# Side-chain chemistry at a nanobody interface with a YbaB/EbfC protein

The site on the target, a YbaB/EbfC DNA-binding family protein from Micromonosporaceae, posed a problem of mixed chemistry. Aromatic and aliphatic side chains lay among arginines, so a binder had to cover nonpolar surface without leaving buried polar groups unpaired. Every structure and outcome here was computed, and none was measured.

Target sequence: MGKLDRYFEDVARIRAEGVSTNGWVTVAREHDGDIEVDIRPGMLRRCDPDQVATEIRTALFAAVADHRRQYRQLRIDYFGSPLGVEPFTPFELEHGGMQEP

Starting nanobody (VHH) sequence: QVQLVESGGGLVQAGGSLRLSCAASGFTGRTPLMAWFRRAPGKEREFVAAIDDGDGTTYYTDSVKGRFTISRDHAKNTVSLQMNSLRPEDTAVYYCAREVWVYSGSSFGVQIYWGQGTRVTVSA

Predicted complex (target, then binder):
Amino acid sequence: MGKLDRYFEDVARIRAEGVSTNGWVTVAREHDGDIEVDIRPGMLRRCDPDQVATEIRTALFAAVADHRRQYRQLRIDYFGSPLGVEPFTPFELEHGGMQEP
Amino acid sequence: QVQLVESGGGLVQAGGSLRLSCAASGFTGRTPLMAWFRRAPGKEREFVAAIDDGDGTTYYTDSVKGRFTISRDHAKNTVSLQMNSLRPEDTAVYYCAREVWVYSGSSFGVQIYWGQGTRVTVSA
């Protein structure tokens, strides 16, 4: 017994990854919750500071979106429905975690 | 930091009622799923009831349907379990669990928090 115990274990161990718009930066949330950031060689030579900032931001948003997608899928797998959890949008981070209406 | 504290446990005769409460502190973010689990002596922890914070949809394990009601109070940041028509087999330590969205400088995603438990004993 422990369908819901298994659900909580699976949720806790989601590994999520996001790649920036131009592929310079990869952000990962590992199975233990740690954040890893990988930067391809040459970005600081080929990108200005605004481009570097955009690459980091887009990689982070992609990783959060990937986590939300997998989390929603786990809810579908275990409950047959995402139970009111919406896909990630940047609006949520701007409004303290609230989802758009 | 998030803390969950259960209360309302105790000793009750079969057929009686108890109301468990779980208060949360240390965060103001979303808690998409809130749940009650229980662990009977010598058994694995098992699911009892859950409620989705967004739309209020509830779920119950079959053995408690019609007898237990999970509910939430957004203003007090609490989740409750009304337990009616209690049976000796409901005897267990009851645990509150919550999913919490985390957006911190060191992590993001959903973390699961558990309370320390409150004991319910139902005498024949």

Residues are numbered sequentially along each chain, without an antibody numbering scheme. At each step a script altered the working design, meaning the best nanobody up to that point.

## CDR1 and CDR2

The first change, L33Y in CDR1, was computed to be unfavorable. Binder Leu33 had rested against the target's Tyr7, Phe8 and Phe79, whereas the tyrosine variant could not be placed reliably. This aromatic cluster may have accommodated a flexible aliphatic group more easily than a larger, hydroxyl-bearing ring.

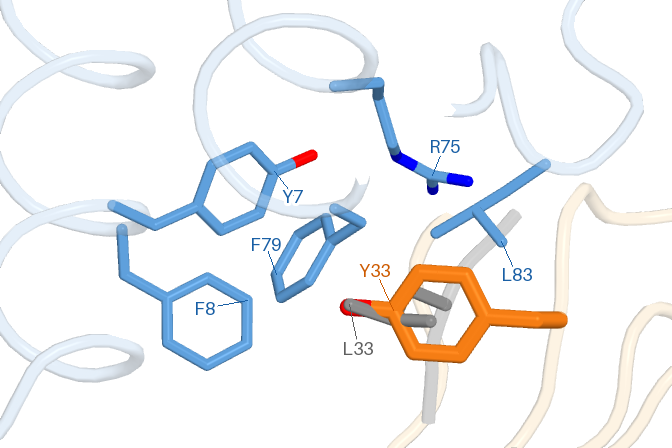
L33Y beside target Tyr7, Phe8 and Phe79, with the old side chain gray, the new one orange and target residues blue. Only one of the repeated predictions is pictured each time, with dashes for its possible hydrogen bonds; some don't hold up in repeat predictions, and the text doesn't count them.

Y59L in CDR2 left predicted binding essentially unchanged and was not kept. Binder Tyr59 had only grazed target Leu83, and the leucine lay against target Phe79, apparently an even trade of nonpolar contacts.

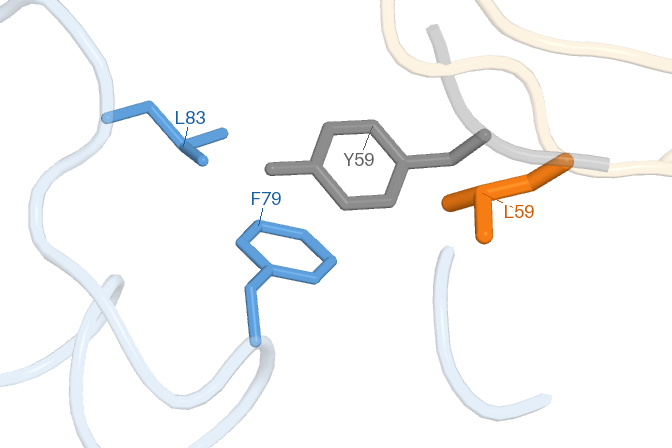
Y59L with target Phe79 and Leu83.

With P32Y in CDR1 and D52N in CDR2, the modelled interface improved greatly. Binder Pro32 had scarcely reached target Tyr71 and Arg75, but Tyr32 packed against target Tyr71 and Val85 and hydrogen-bonded to Gln99. Binder Asn52 replaced the aspartate's salt bridge to target Arg75 with a hydrogen bond and stayed against Leu83.

In CDR3, contacts with target His67 and Val64 appeared, and binder Tyr103 lost a hydrogen bond to target Arg68. Broader surface coverage may explain the gain, but neither change could be credited alone. Both entered the working design.

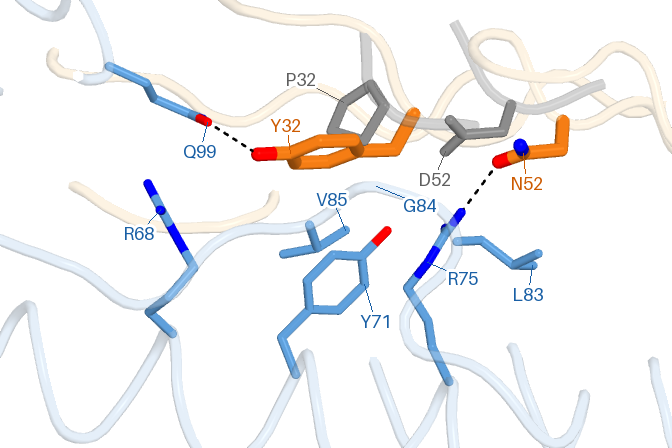
P32Y and D52N with target Tyr71, Arg75, Leu83, Val85 and Gln99.

## CDR3 aromatics on the helix and strands

W101F in CDR3 was predicted to impair binding. Binder Trp101 had spanned His67 and Arg68 on a target helix, and phenylalanine retained only His67. Among other rearrangements, binder Tyr32 lost its hydrogen bond to target Gln99. The broad indole probably fitted this stretch of helix better than a single ring.

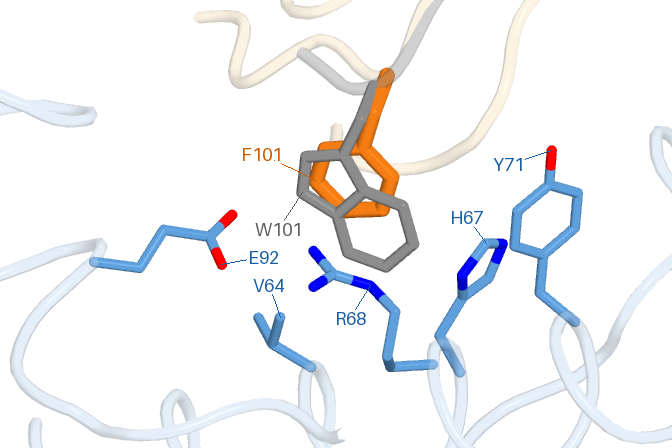
W101F with target His67, Arg68 and Tyr71.

F108V, also in CDR3, was inferior by the score. Binder Phe108 had occupied a largely nonpolar patch formed by the target's strand residues Arg29 and Ile35 and helix residues Leu60, Ala63 and Val64. Valine preserved the backbone hydrogen bond to target Arg29 but packed against Val64 alone, suggesting that it was too short to fill the space.

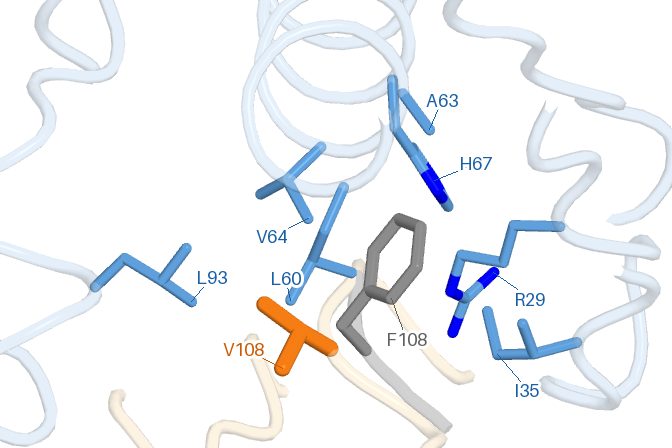
F108V with target Arg29, Ile35, Leu60, Ala63 and Val64.

## CDR1 and the interface rim

The step combining L33A in CDR1 with D53N in CDR2 was computed to be unfavorable. Binder Ala33 gave up the leucine's packing with target Tyr7 and Phe8 and merely brushed Arg75. Binder position 53 had no stable target contact in either form. Lost nonpolar packing was therefore the likelier cause, although the changes were not tested separately.

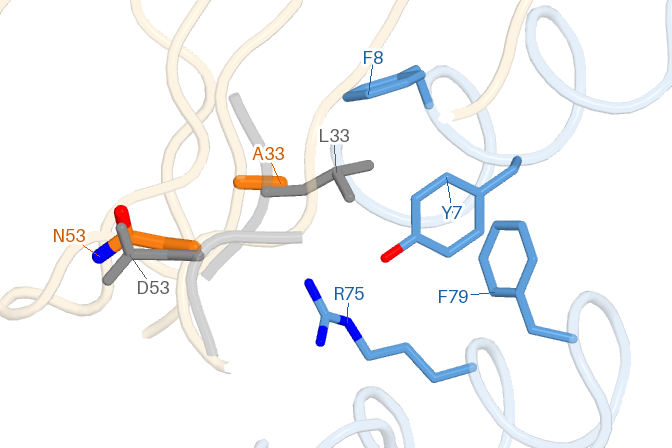
L33A and D53N with target Tyr7, Phe8, Arg75 and Phe79.

R30H in CDR1 was about neutral by the score, and arginine was retained. Binder Arg30 had made glancing contact with target Gly84 and Gln99, and histidine only with Gln99. Binder Leu33 also lost contact with target Tyr7. Position 30 seemed too peripheral for the exchange to matter much.

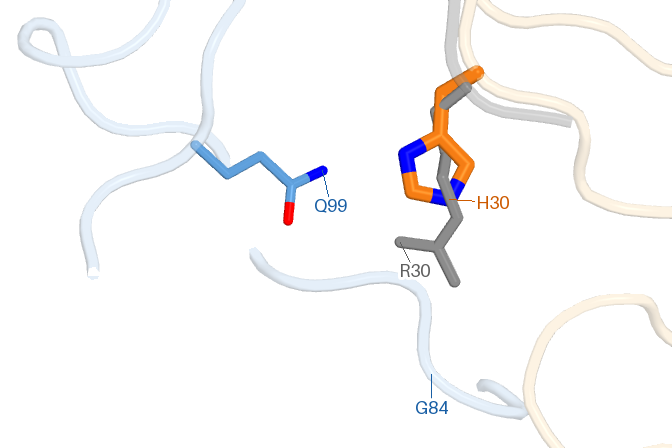
R30H with target Gly84 and Gln99.

## CDR3 around target His67 and Arg29

After W101Y, the modelled interface deteriorated sharply. Like tryptophan, binder Tyr101 lay against target His67 and Arg68, and it added a hydrogen bond to His67. Some packing appeared elsewhere, while CDR1 lost contacts with target Tyr7, Phe8 and Gln99. A single ring again failed to replace the indole, but the local contacts did not explain why tyrosine fared worse than phenylalanine.

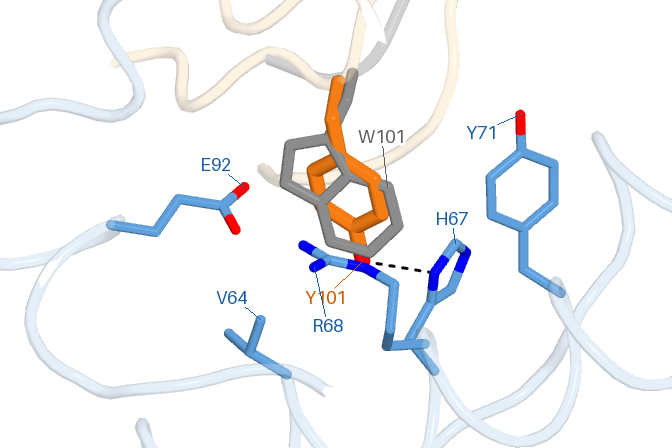
W101Y with target His67, Arg68 and Tyr71.

Q111F in CDR3 was predicted to improve binding and was carried forward. Binder Gln111 had hardly engaged target Arg29, whereas phenylalanine covered both Arg29 and Gly33 on the target's strands. A flat ring can lie along an arginine side chain and approach the exposed backbone of a glycine. This packing plausibly outweighed the loss of the hydrogen bond between binder Tyr32 and target Gln99.

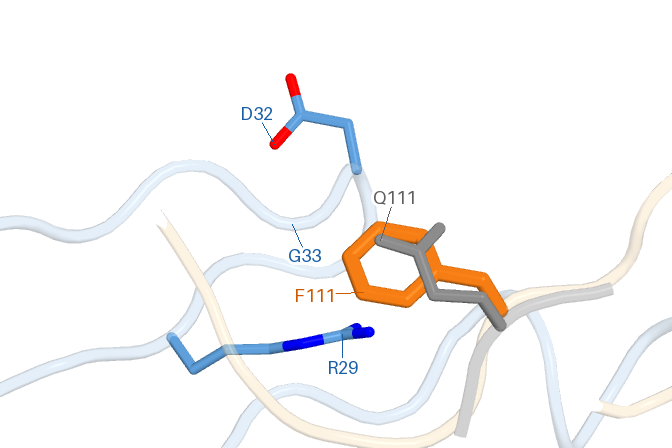
Q111F with target Arg29, Asp32 and Gly33.

F108Y was far inferior by the score. Binder Tyr108 kept the backbone hydrogen bond to target Arg29 and all the packing partners of phenylalanine, while binder Tyr103 traded contact with target Val64 for a hydrogen bond to Arg68. These contacts did not account for so large a decline. One possibility was the cost of burying an unpaired hydroxyl among aliphatic side chains.

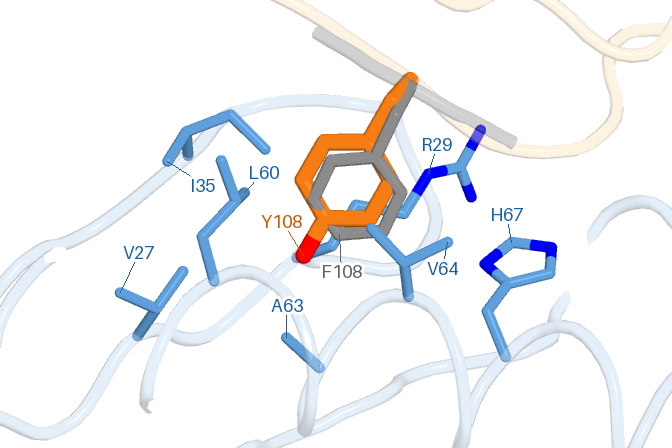
F108Y with target Val27, Arg29, Ile35, Leu60, Ala63 and Val64.

The next step, V110P in CDR3, was computed to be strongly unfavorable. Proline still packed against target Val11 and Tyr71 and also met His67, but the valine's backbone hydrogen bonds to target Arg29 and His67 disappeared. Neighboring binder Phe111 came away from target Arg29 as well. Proline lacks an amide hydrogen and restricts the backbone, either of which could have disturbed this segment.

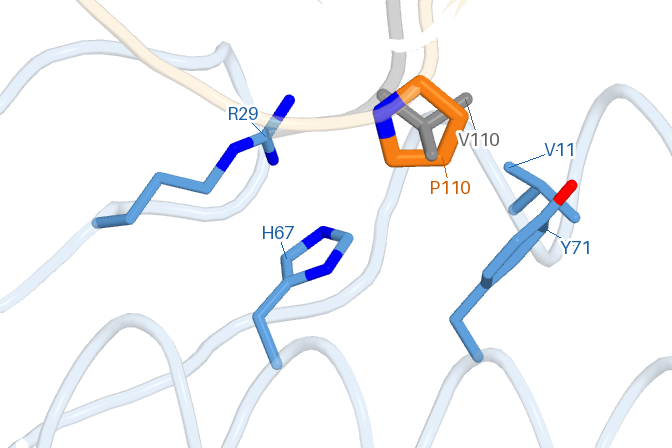
V110P with target Val11, Arg29, His67 and Tyr71.

## The face formed by the target's helices

E99W in CDR3 was predicted to impair binding severely. Binder Glu99 had hydrogen-bonded to target Tyr7 and Tyr71 and formed a salt bridge with Arg75. No dependable arrangement of the complex emerged with tryptophan. A bulky, neutral indole presumably could not replace a carboxylate that paired with both hydroxyls and a positive charge.

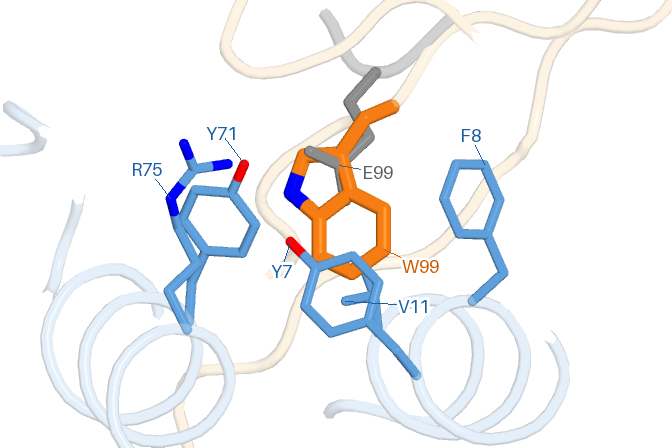
E99W laid onto the earlier design's pose, with target Tyr7, Tyr71 and Arg75.

With A35Y in CDR1, the modelled interface deteriorated. Binder Ala35 had lightly touched target Phe8, and tyrosine packed against both Leu4 and Phe8. However, binder Leu33 left target Phe8 for Arg75 and Phe79, and binder Phe47 lost a backbone hydrogen bond to target Asp5. The ring appeared to gain its contacts at the expense of its neighbors.

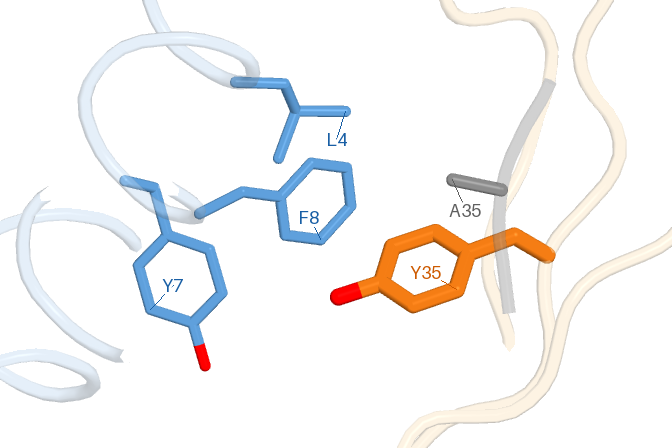
A35Y with target Leu4, Tyr7 and Phe8.

V110L was superior by the score and joined the working design. Binder Leu110 kept the valine's packing with target Val11 and Tyr71 and its backbone hydrogen bond to Arg29. The bond to target His67 was lost, as was contact between binder Tyr59 and target Leu4. No new partner explained the gain, though the longer side chain may have filled the same nonpolar space more completely.

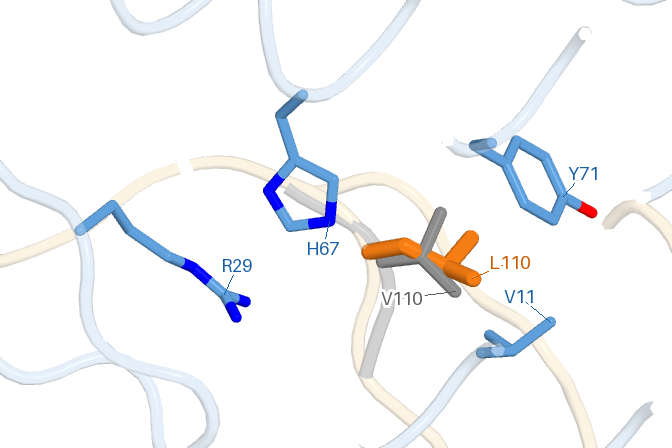
V110L with target Val11, Arg29, His67 and Tyr71.

Together, E99N and L110H were computed to be highly unfavorable. Binder Asn99 retained a hydrogen bond to target Tyr71 but lost the links to Tyr7 and Arg75. Binder His110 stayed against target Tyr71 while losing Val11 and the backbone bond to Arg29. The nanobody shifted, and its Asn52 separated from target Arg75 and Leu83. Removing the charge, putting a polar ring in a nonpolar space, or both could have been responsible.

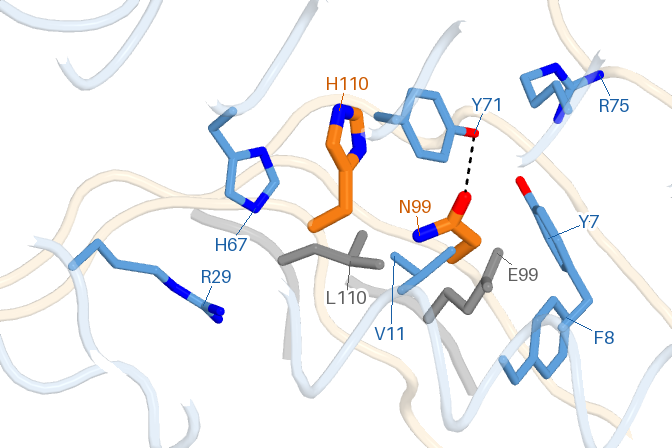
E99N and L110H with target Tyr7, Val11, Arg29, Tyr71 and Arg75.

## The patch around target Ile35 and the rim

The pairing of R30S with F108R was predicted to impair binding greatly. The variant had no reliable placement, so its contacts could not be assigned. Binder Arg30 had only skimmed target Gln99, whereas binder Phe108 had filled the patch beside target Arg29 and Ile35. A positive charge in that nonpolar space, close to another arginine, was the more plausible cause, although this step did not isolate it.

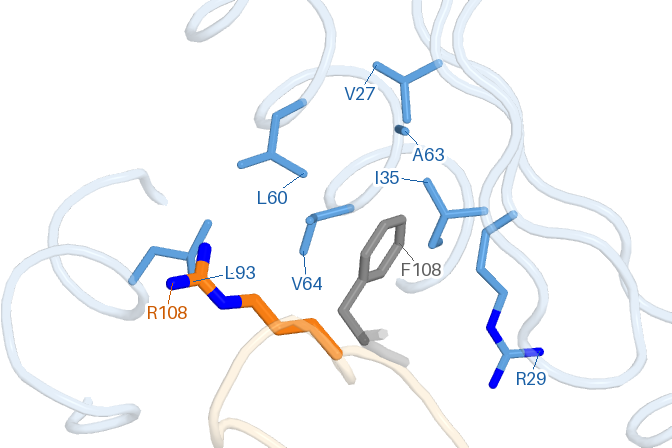
F108R laid onto the earlier design's pose, with target Arg29, Ile35, Leu60 and Val64.

## Around target Tyr7 and Phe8

By the score, E99V was markedly inferior. Valine offered no counterpart to the glutamate's polar bonds with target Tyr7, Tyr71 and Arg75, and the geometry of the complex became uncertain. Since small and large nonpolar replacements both fared badly, loss of the carboxylate was a likelier explanation than size alone.

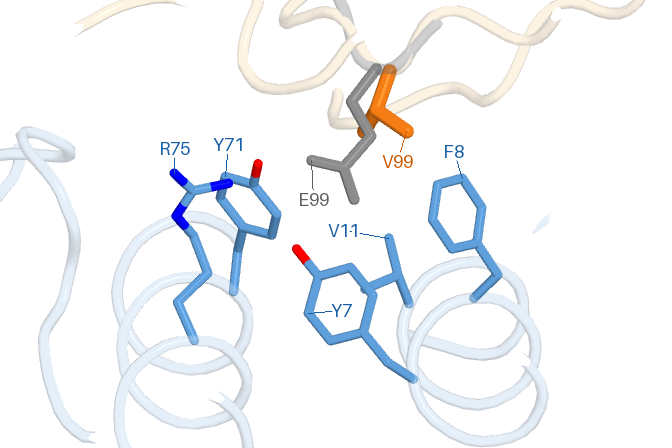
E99V laid onto the earlier design's pose, with target Tyr7, Tyr71 and Arg75.

Following A35F, the modelled interface deteriorated substantially. Binder Ala35 had sat against target Phe8 in the working design, but phenylalanine made only marginal contact with target Arg75. Despite new contacts elsewhere, binder Leu33 lost target Tyr7 and Phe8, and binder Phe47 lost its backbone bond to target Asp5. As with tyrosine, a ring here seemed to disrupt the fit against the target's N-terminal helix.

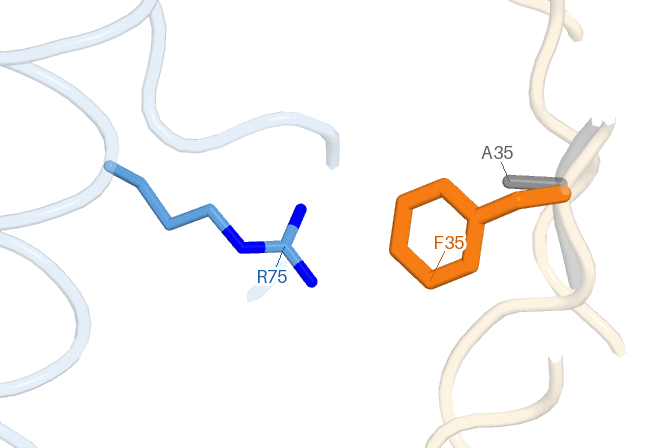
A35F with target Arg75, with the old binder laid onto the new pose.

## The whole interface

The best design carried P32Y, D52N, V110L and Q111F. It was far superior to the starting nanobody by the score, and its interface was predicted with confidence.

Final sequence: QVQLVESGGGLVQAGGSLRLSCAASGFTGRTYLMAWFRRAPGKEREFVAAINDGDGTTYYTDSVKGRFTISRDHAKNTVSLQMNSLRPEDTAVYYCAREVWVYSGSSFGLFIYWGQGTRVTVSA

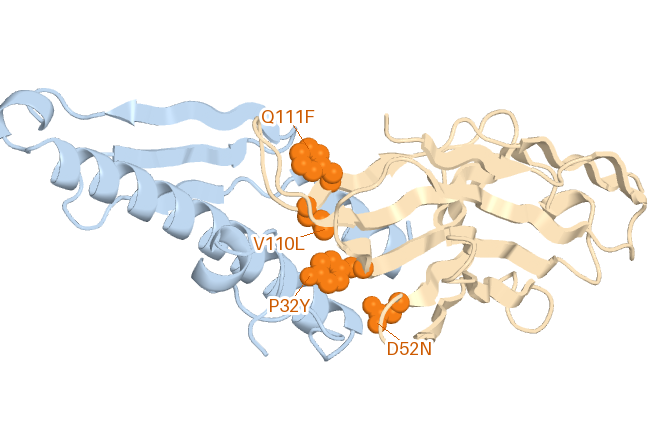
The final complex, with the target pale blue, the binder pale orange and side chains that differ from the start as orange spheres.

The predictions favored an interface carried largely by the binder's CDR3. Glu99 supplied a carboxylate for target Tyr7, Tyr71 and Arg75, and binder Trp101 laid a broad indole along the helix. Binder Phe108 provided a nonpolar ring for the patch around target Ile35 and Val64. Leucine was preferred at binder position 110, with its backbone bonded to target Arg29, and phenylalanine at 111, over target Arg29 and Gly33.

In the binder's other loops, the predictions favored Tyr32 and Asn52 as a pair, a medium aliphatic side chain at 33 and a small one at 35. The single changes at binder positions 30 and 59 made little difference. The predictions argued against removing the carboxylate at 99, a smaller ring at 101, a short or polar group at 108, proline at 110, and the aromatic replacements tried at 33 and 35. An added contact or hydrogen bond did not by itself improve predicted binding, and appeared to help only where the side chain's size and polarity also suited its surroundings.